Side-chain changes in a minibinder against an anti-anti-sigma factor

The target is an anti-anti-sigma factor from Rhodococcus kyotonensis.

Target sequence: MTTATVVFHDDLVDVSDATRRYGIDVEKYSPAYTVLRLRGEFDMTTLAELTDTLADLAAGDAATDVDLSGVTFLYSGAANALIDAAHDSHGRLRLFAPNRAVEVVFTALGAAQLLSVPTFASAWQSHAA

Starting binder: GPPLFTLERDPKEGTFTFTFNLDRLRTERAMRRLGRQARRRLAKYLSPERAEILAERVAHVARAIVERHFNQ

Structure prediction before any mutation:
């Protein structure tokens, strides 16, 4: 029997500050697994915070899924930072569950192949149509 | 059969610890069951609104872990 143990803190259910146009949340679930959750609009003013967060995650050892499903706008410089982090990590950081806004930017940068689609997401999307 | 997960509440640390049975979580039907069971179990400790939010997060994490485990 294969198991995975993860910890969820009570404050994960608290609503993020809805007045901010973006969110960067590091959710550590085990010493081996982390989610970087991005939400909202990422432009030039958010780039330093994003790149600092990516650098911190790149320095660690945890498998990291960067969840882009909540991103509504992605400046190409931010997309390049994500591309670089995925490449430099050799697959330890994966870019997950993109939406149309993200797909357009990554396609324009020739990097759409970096956007992972979980097995269940494909089945999900066909039923949602 | 074995459960989809076990759950431990630590009120002093403010945590819920889930141990997922990855072998039982290989289909979307199983993941939807996980979400419903997690919401029901969490509702013993949390308001309905908070239990729903956390259960959705639990299902999201379980999906990601299963995908990484079986696609390696």
């Amino acid at each position: 029997m294969t198991t995975a143990t993860v910890v969820f803190h009570d404050d994960l259910v608290d609503v993020s500050d809805a007045t901010r146009r973006y969110g960067i949340d590091v959710e550590k679930y085990s010493p081996a697994y982390t989610v970087l959750r991005l939400r909202g609009e990422f432009d030039m003013t958010t780039l330093a915070e994003l790149t600092d967060t990516l650098a911190d995650l790149a320095a660690g050892d945890a498998a990291t899924d960067v969840d882009l499903s909540g991103v509504t706008f992605l400046y190409s410089g931010a997309a390049n930072a994500l591309i670089d982090a995925a490449h430099d990590s050799h697959g330890r950081l994966r870019l997950f569950a993109p939406n149309r806004a993200v797909e357009v930017v990554f396609t324009a940068l020739g990097a759409a192949q970096l956007l992972s689609v979980p097995t269940f997401a494909s089945a999900w999307q066909s039923h949602a149509a | 059969g074995p459960p989809l997960f076990t759950l431990e509440r630590d009120p002093k640390e403010g945590t819920f610890t889930f141990t997922f049975n990855l072998d039982r979580l290989r289909t979307e039907r199983a993941m939807r069951r996980l979400g419903r069971q997690a919401r029901r179990r969490l509702a013993k400790y949390l308001s309905p609104e908070r239990a729903e939010i956390l259960a959705e997060r639990v299902a999201h994490v379980a999906r990601a872990i299963v995908e990484r485990h079986f696609n390696q």

All structures and binding effects here are predicted by a model, not measured by experiment.

Step 1 changes the binder's glutamate 28 to glutamine, isoleucine 53 to glutamate and arginine 68 to glutamate, and ranks level with the starting design, our reference. Residue 68 trades a network including target Asp65 and Arg94 for contact with target Ala32. The whole binder shifts, so the tie says little about any one side chain.

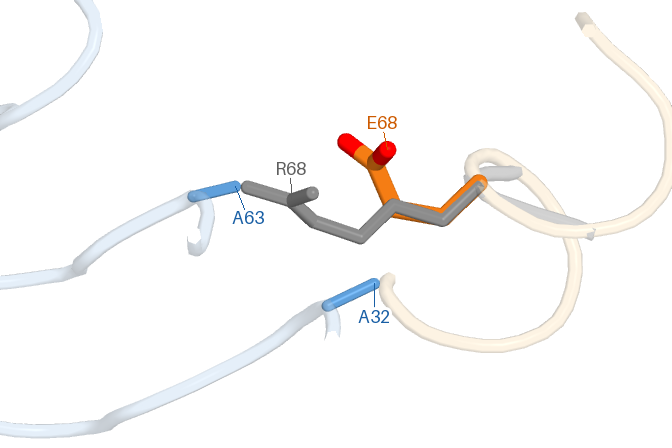
Arginine 68 to glutamate near target Ala32 and Ala63, with the old binder overlaid on the new pose, the old side chain gray, the new orange and target residues blue. Only one of the repeated predictions is pictured each time, with dashes for its possible hydrogen bonds; the text goes by what most predictions agree on, which may be fewer bonds.

Step 2, arginine 9 to alanine with arginine 57 to tryptophan, leaves predicted binding about the same. Salt bridges to target Asp10 and Glu27 disappear, but the binder moves and the tryptophan finds target Thr72, Phe73 and Ala101, perhaps compensating.

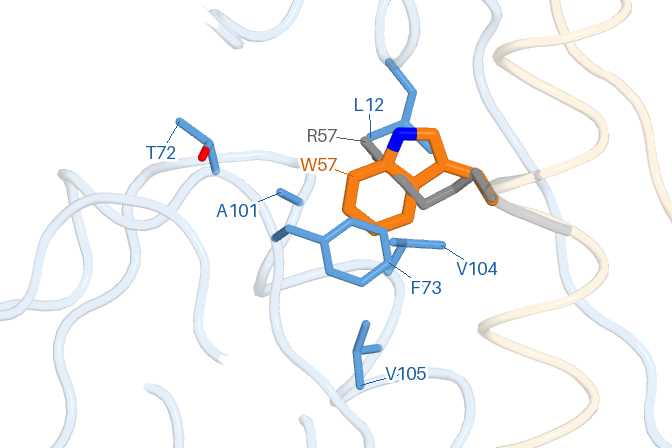
Arginine 57 to tryptophan near target Thr72, Phe73 and Ala101, with the old binder overlaid on the new pose.

Step 3 changes leucine 25 to methionine, threonine 27 to valine and valine 58 to tryptophan, and also ties. The two loop positions hardly engage the target. Binder Trp58 keeps target Phe8 and adds Val6, so a large ring seems tolerated.

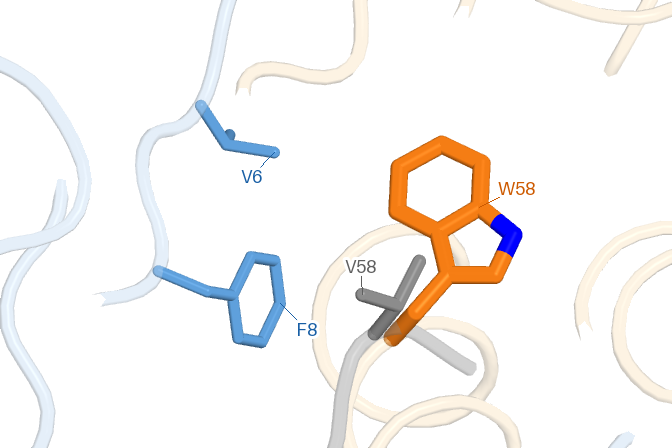
Valine 58 to tryptophan beside target Val6 and Phe8.

Step 4 combines phenylalanine 16 to alanine, phenylalanine 20 to glutamine and isoleucine 65 to tyrosine, and ranks far worse. In the reference, both phenylalanines belong to a binder strand that pairs with the target's backbone, here at Phe8 and Ala4. Removing their rings may undermine that strand, but the mutant cannot be placed reliably enough to tell.

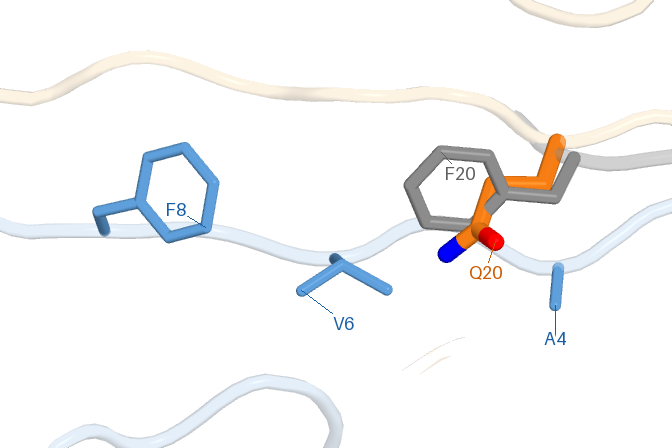
Phenylalanine 20 to glutamine, with target Ala4, Val6 and Phe8.

Step 5, leucine 22 to tyrosine, aspartate 23 to glutamate and isoleucine 65 to alanine, underperforms in silico. The original loop residues hydrogen-bond to the backbone of target Thr2, and binder Ile65 rests on target Tyr33. The mutant's placement is again uncertain, leaving the cause open.

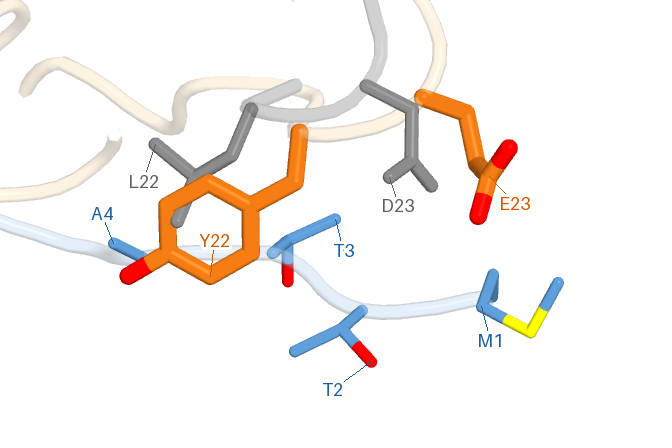
Leucine 22 to tyrosine and aspartate 23 to glutamate, with target Met1 through Ala4.

Step 6 changes leucine 7 to methionine, arginine 9 to tyrosine and glycine 14 to arginine, with no clear change in rank. The salt bridge to target Asp10 passes from binder position 9 to 14, while the tyrosine hydrogen-bonds to the same aspartate. This looks like an even exchange, and the starting design remains the reference.

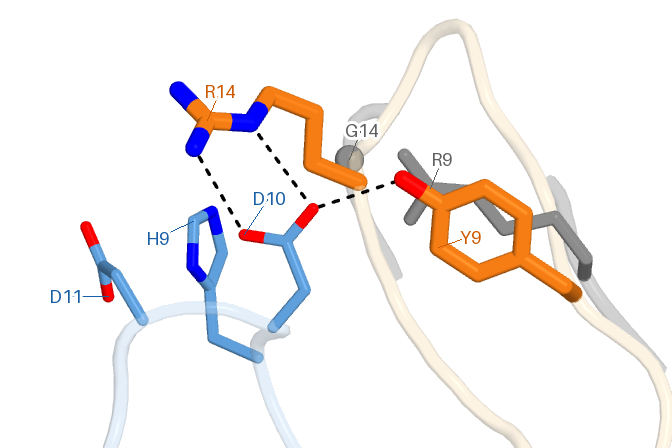
Glycine 14 to arginine and arginine 9 to tyrosine near target His9, Asp10 and Asp11.

Step 7 combines arginine 9 to tyrosine, threonine 15 to serine and alanine 59 to histidine, and ranks better. The tyrosine only grazes target Asp10, and the serine keeps target His9 but loses Val7. The histidine reaches target Trp124, which alanine did not, making ring packing a plausible source of the gain. This design becomes the reference.

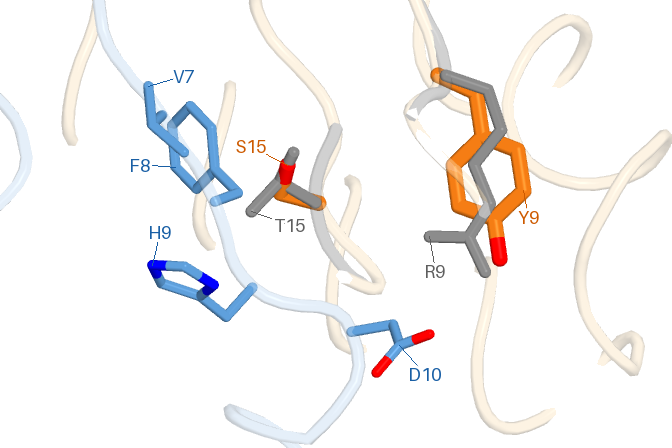
Threonine 15 to serine and arginine 9 to tyrosine beside target Val7 through Asp10.

Step 8, threonine 27 to serine, histidine 59 to valine and histidine 69 to valine, is inferior by the score. Binder positions 27 and 69 make only glancing contacts, whereas Val59 loses target Trp124. This supports, without isolating, a role for the histidine ring.

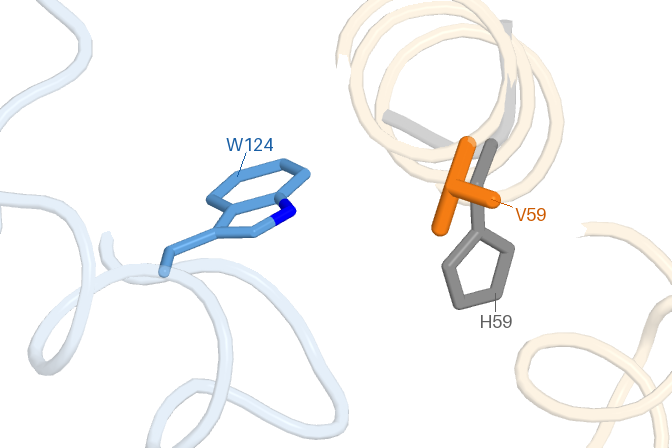
Histidine 59 to valine near target Trp124.

Step 9 changes glycine 14 to arginine, alanine 64 to methionine and isoleucine 65 to leucine, and predicted binding is far stronger. Binder Arg14 restores a salt bridge to target Asp10. Where alanine only brushed the surface, Met64 lies against target Val35, Asp67 and Phe96, and Leu65 adds target Ala4 to its contact with Tyr33. Binder Arg57 and His60 also gain polar bonds to target Asp67. Fuller nonpolar packing probably helps, though the mutations share the credit. All three enter the reference.

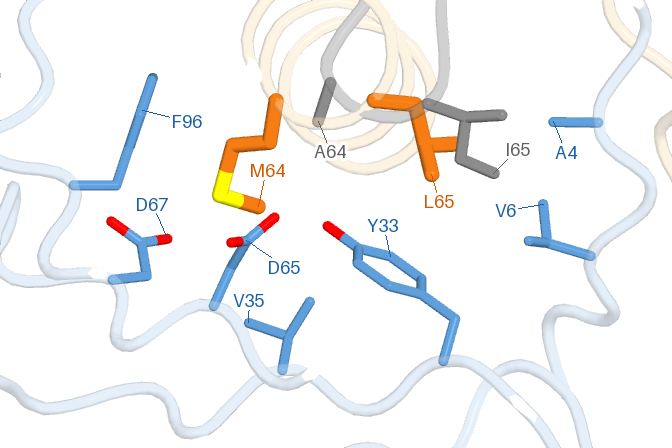
Alanine 64 to methionine and isoleucine 65 to leucine among target Ala4, Tyr33, Val35, Asp67 and Phe96.

Step 10, arginine 26 to leucine, histidine 60 to arginine and glutamate 67 to tyrosine, ranks far worse. The leucine reaches target Ala128, and the tyrosine exchanges target Phe96 and Thr119 for Ser116 and Trp124. Binder Arg60 forms a salt bridge with target Asp67 while binder Arg57 loses its own, suggesting that the arginines compete.

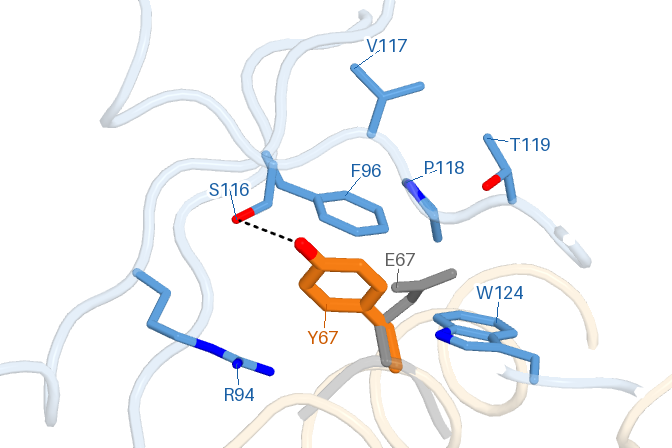
Glutamate 67 to tyrosine near target Phe96, Ser116, Pro118, Thr119 and Trp124.

With phenylalanine 20 to glutamine, arginine 50 to tryptophan and arginine 63 to valine, step 11 has weaker predicted binding. The glutamine keeps its backbone bond to target Ala4 but no longer covers Val6. The tryptophan loses polar bonds to target Asp10 and Asp14. These losses apparently outweigh the valine's new packing on target Phe96, Pro118 and Trp124.

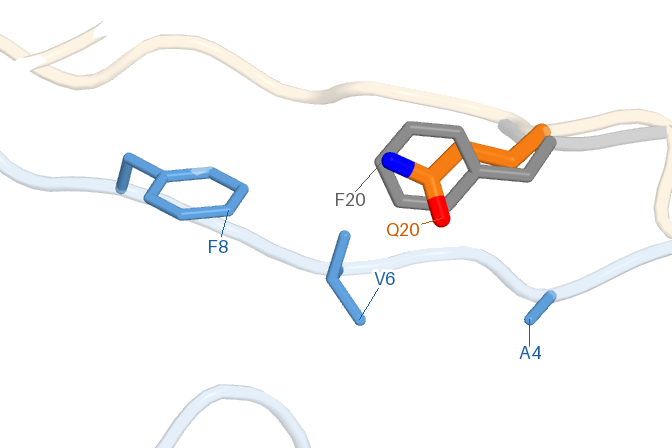
Phenylalanine 20 to glutamine beside target Ala4, Val6 and Phe8.

Step 12, glycine 35 to arginine with glutamate 52 to alanine, is far inferior by the score. Neither position has a lasting target contact before or after. Binder Arg57 loses its bridge to target Asp67, but the contacts do not explain why.

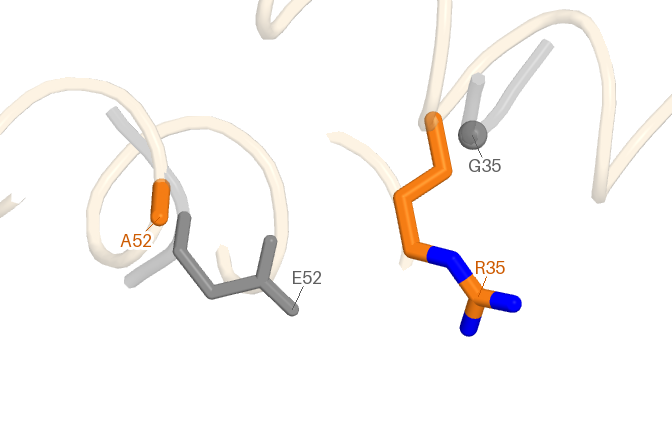
Glutamate 52 to alanine and glycine 35 to arginine, with no target residue close enough to draw.

Step 13 pairs arginine 26 to leucine with glutamate 67 to tyrosine and ranks worse. The leucine stays clear of the target, while the tyrosine keeps target Phe96 and Pro118 but lacks the backbone hydrogen bond to Thr119. The drop is smaller than in step 10, suggesting that binder Arg60 added to the harm there.

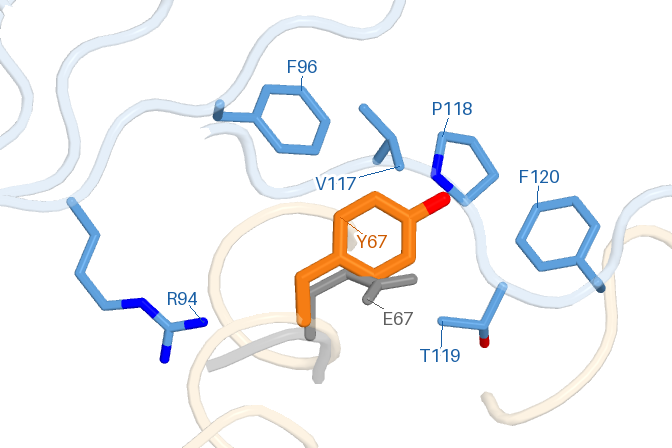
Glutamate 67 to tyrosine beside target Phe96, Pro118 and Thr119.

Step 14, glutamate 56 to aspartate with histidine 60 to arginine, underperforms in silico. The shorter acid gives up only a faint touch on target Ala123. Binder Arg60 gains target Ser69 and Trp124, yet again bridges to target Asp67 as binder Arg57 lets go.

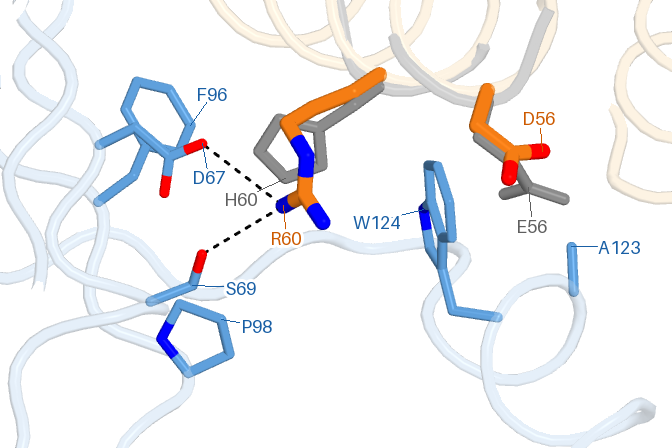
Histidine 60 to arginine and glutamate 56 to aspartate near target Asp67, Ser69, Ala123 and Trp124.

Predicted binding is also weaker in step 15, glutamate 56 to aspartate with glutamate 67 to tyrosine. The ring spreads over target Phe96 and Ser116 through Pro118. Every design carrying it ranks lower, so its bulk or missing charge may be unfavorable, although it is never tested alone.

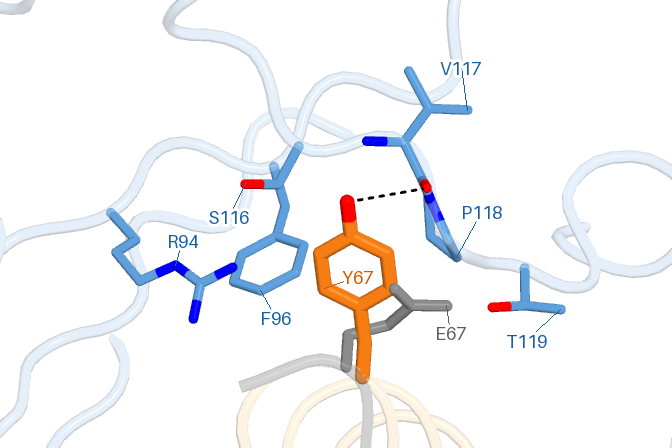
Glutamate 67 to tyrosine beside target Phe96, Ser116, Val117 and Pro118.

Step 16 changes phenylalanine 18 to leucine and valine 58 to tyrosine, and ranks far worse. The leucine keeps its backbone bond to target Val6 but loses Phe8, which binder residue 58 still touches. Binder Arg57 again releases target Asp67. Since tryptophan was tolerated at 58 in an earlier background, the missing phenylalanine ring is the likelier cause, though the tyrosine's hydroxyl may contribute.

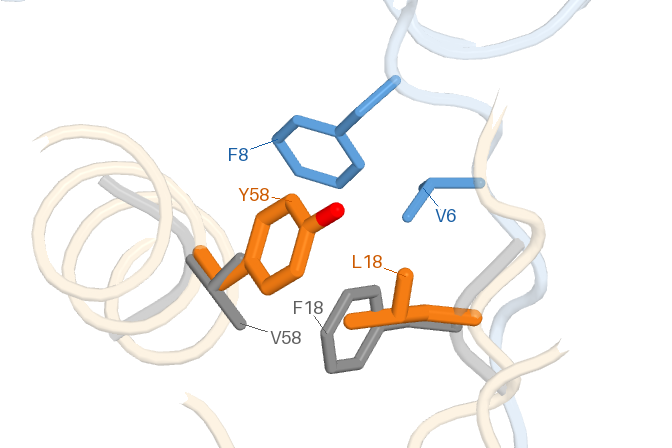
Phenylalanine 18 to leucine and valine 58 to tyrosine beside target Val6 and Phe8.

Step 17, isoleucine 53 to leucine with arginine 63 to alanine, outperforms the reference in silico and replaces it. Position 53 still covers target Val13, and position 63 makes only light contact either way. Binder Glu28 and His59 gain packing on target Ala123 and Trp124, perhaps because removing the arginine leaves room. Binder Glu67 loses its bond to target Thr119, which therefore seems dispensable.

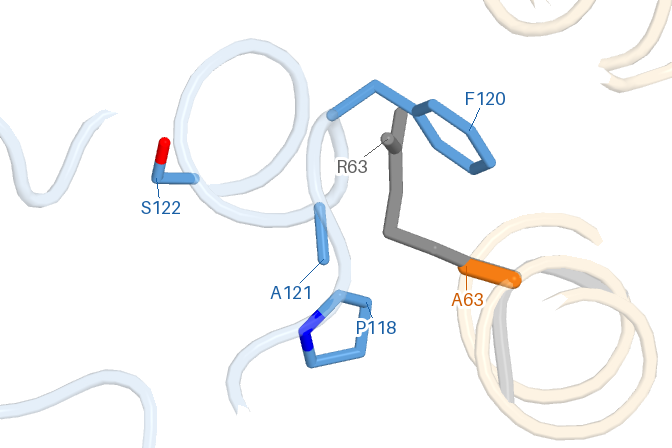
Arginine 63 to alanine near target Pro118, Phe120, Ala121 and Ser122.

Step 18 changes serine 15 to lysine, arginine 57 to glutamine and leucine 65 to methionine, and predicted binding is far weaker. The lysine adds contact with target Val7, and the methionine with target Ala4 and Val6. The neutral glutamine, however, replaces salt bridges to target Glu27 and Asp67 with a hydrogen bond to Glu27, and binder Glu56 and His59 leave target Trp124. The charge at 57 probably matters in this pose, unlike the shifted one of step 2.

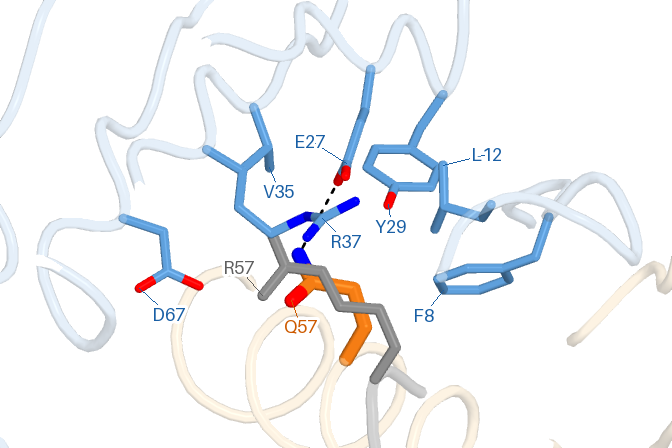
Arginine 57 to glutamine among target Leu12, Glu27, Arg37 and Asp67.

The best design is that of step 17, which carries the mutations of steps 7, 9 and 17 and ranks far better than the start, with a confidently predicted interface.

Final binder: GPPLFTLEYDPKERSFTFTFNLDRLRTERAMRRLGRQARRRLAKYLSPERAELLAERVHHVAAMLVERHFNQ

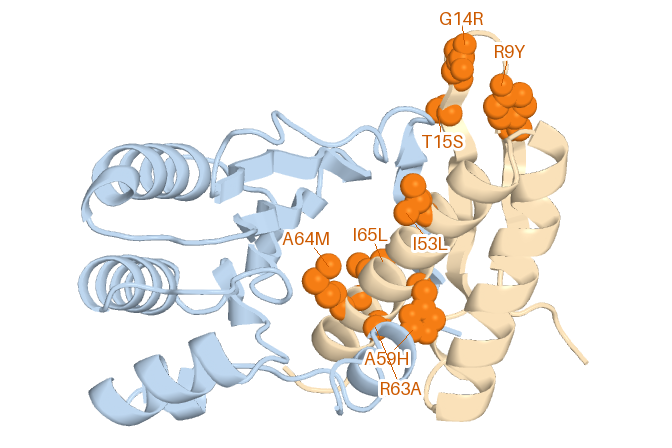
The final complex, with the target pale blue, the binder pale orange and the side chains that differ from the start as orange spheres.

The predictions favor a binder whose strand and adjoining loop pair with the target's backbone from Thr2 to Asp10, with phenylalanines at binder positions 16, 18 and 20, the latter two covering target Val6 and Phe8. Along the binder's helix, they favor leucine 53 on target Val13, histidine 59 on Trp124, a small residue at 63, methionine 64 on Val35 and Phe96, and leucine 65 on Tyr33. Binder arginines suit the target's acids: 14 for Asp10, 50 for Asp14, and 57 for Glu27 and Asp67, with binder His60 alongside.

They disfavor removing the strand's aromatic rings, neutralizing binder Arg57 in this pose, or placing arginine at 60 or tyrosine at 67. Even changes away from the interface, as at binder positions 35 and 52, can be costly. Because mutations were always combined, each preference for a single position remains an inference.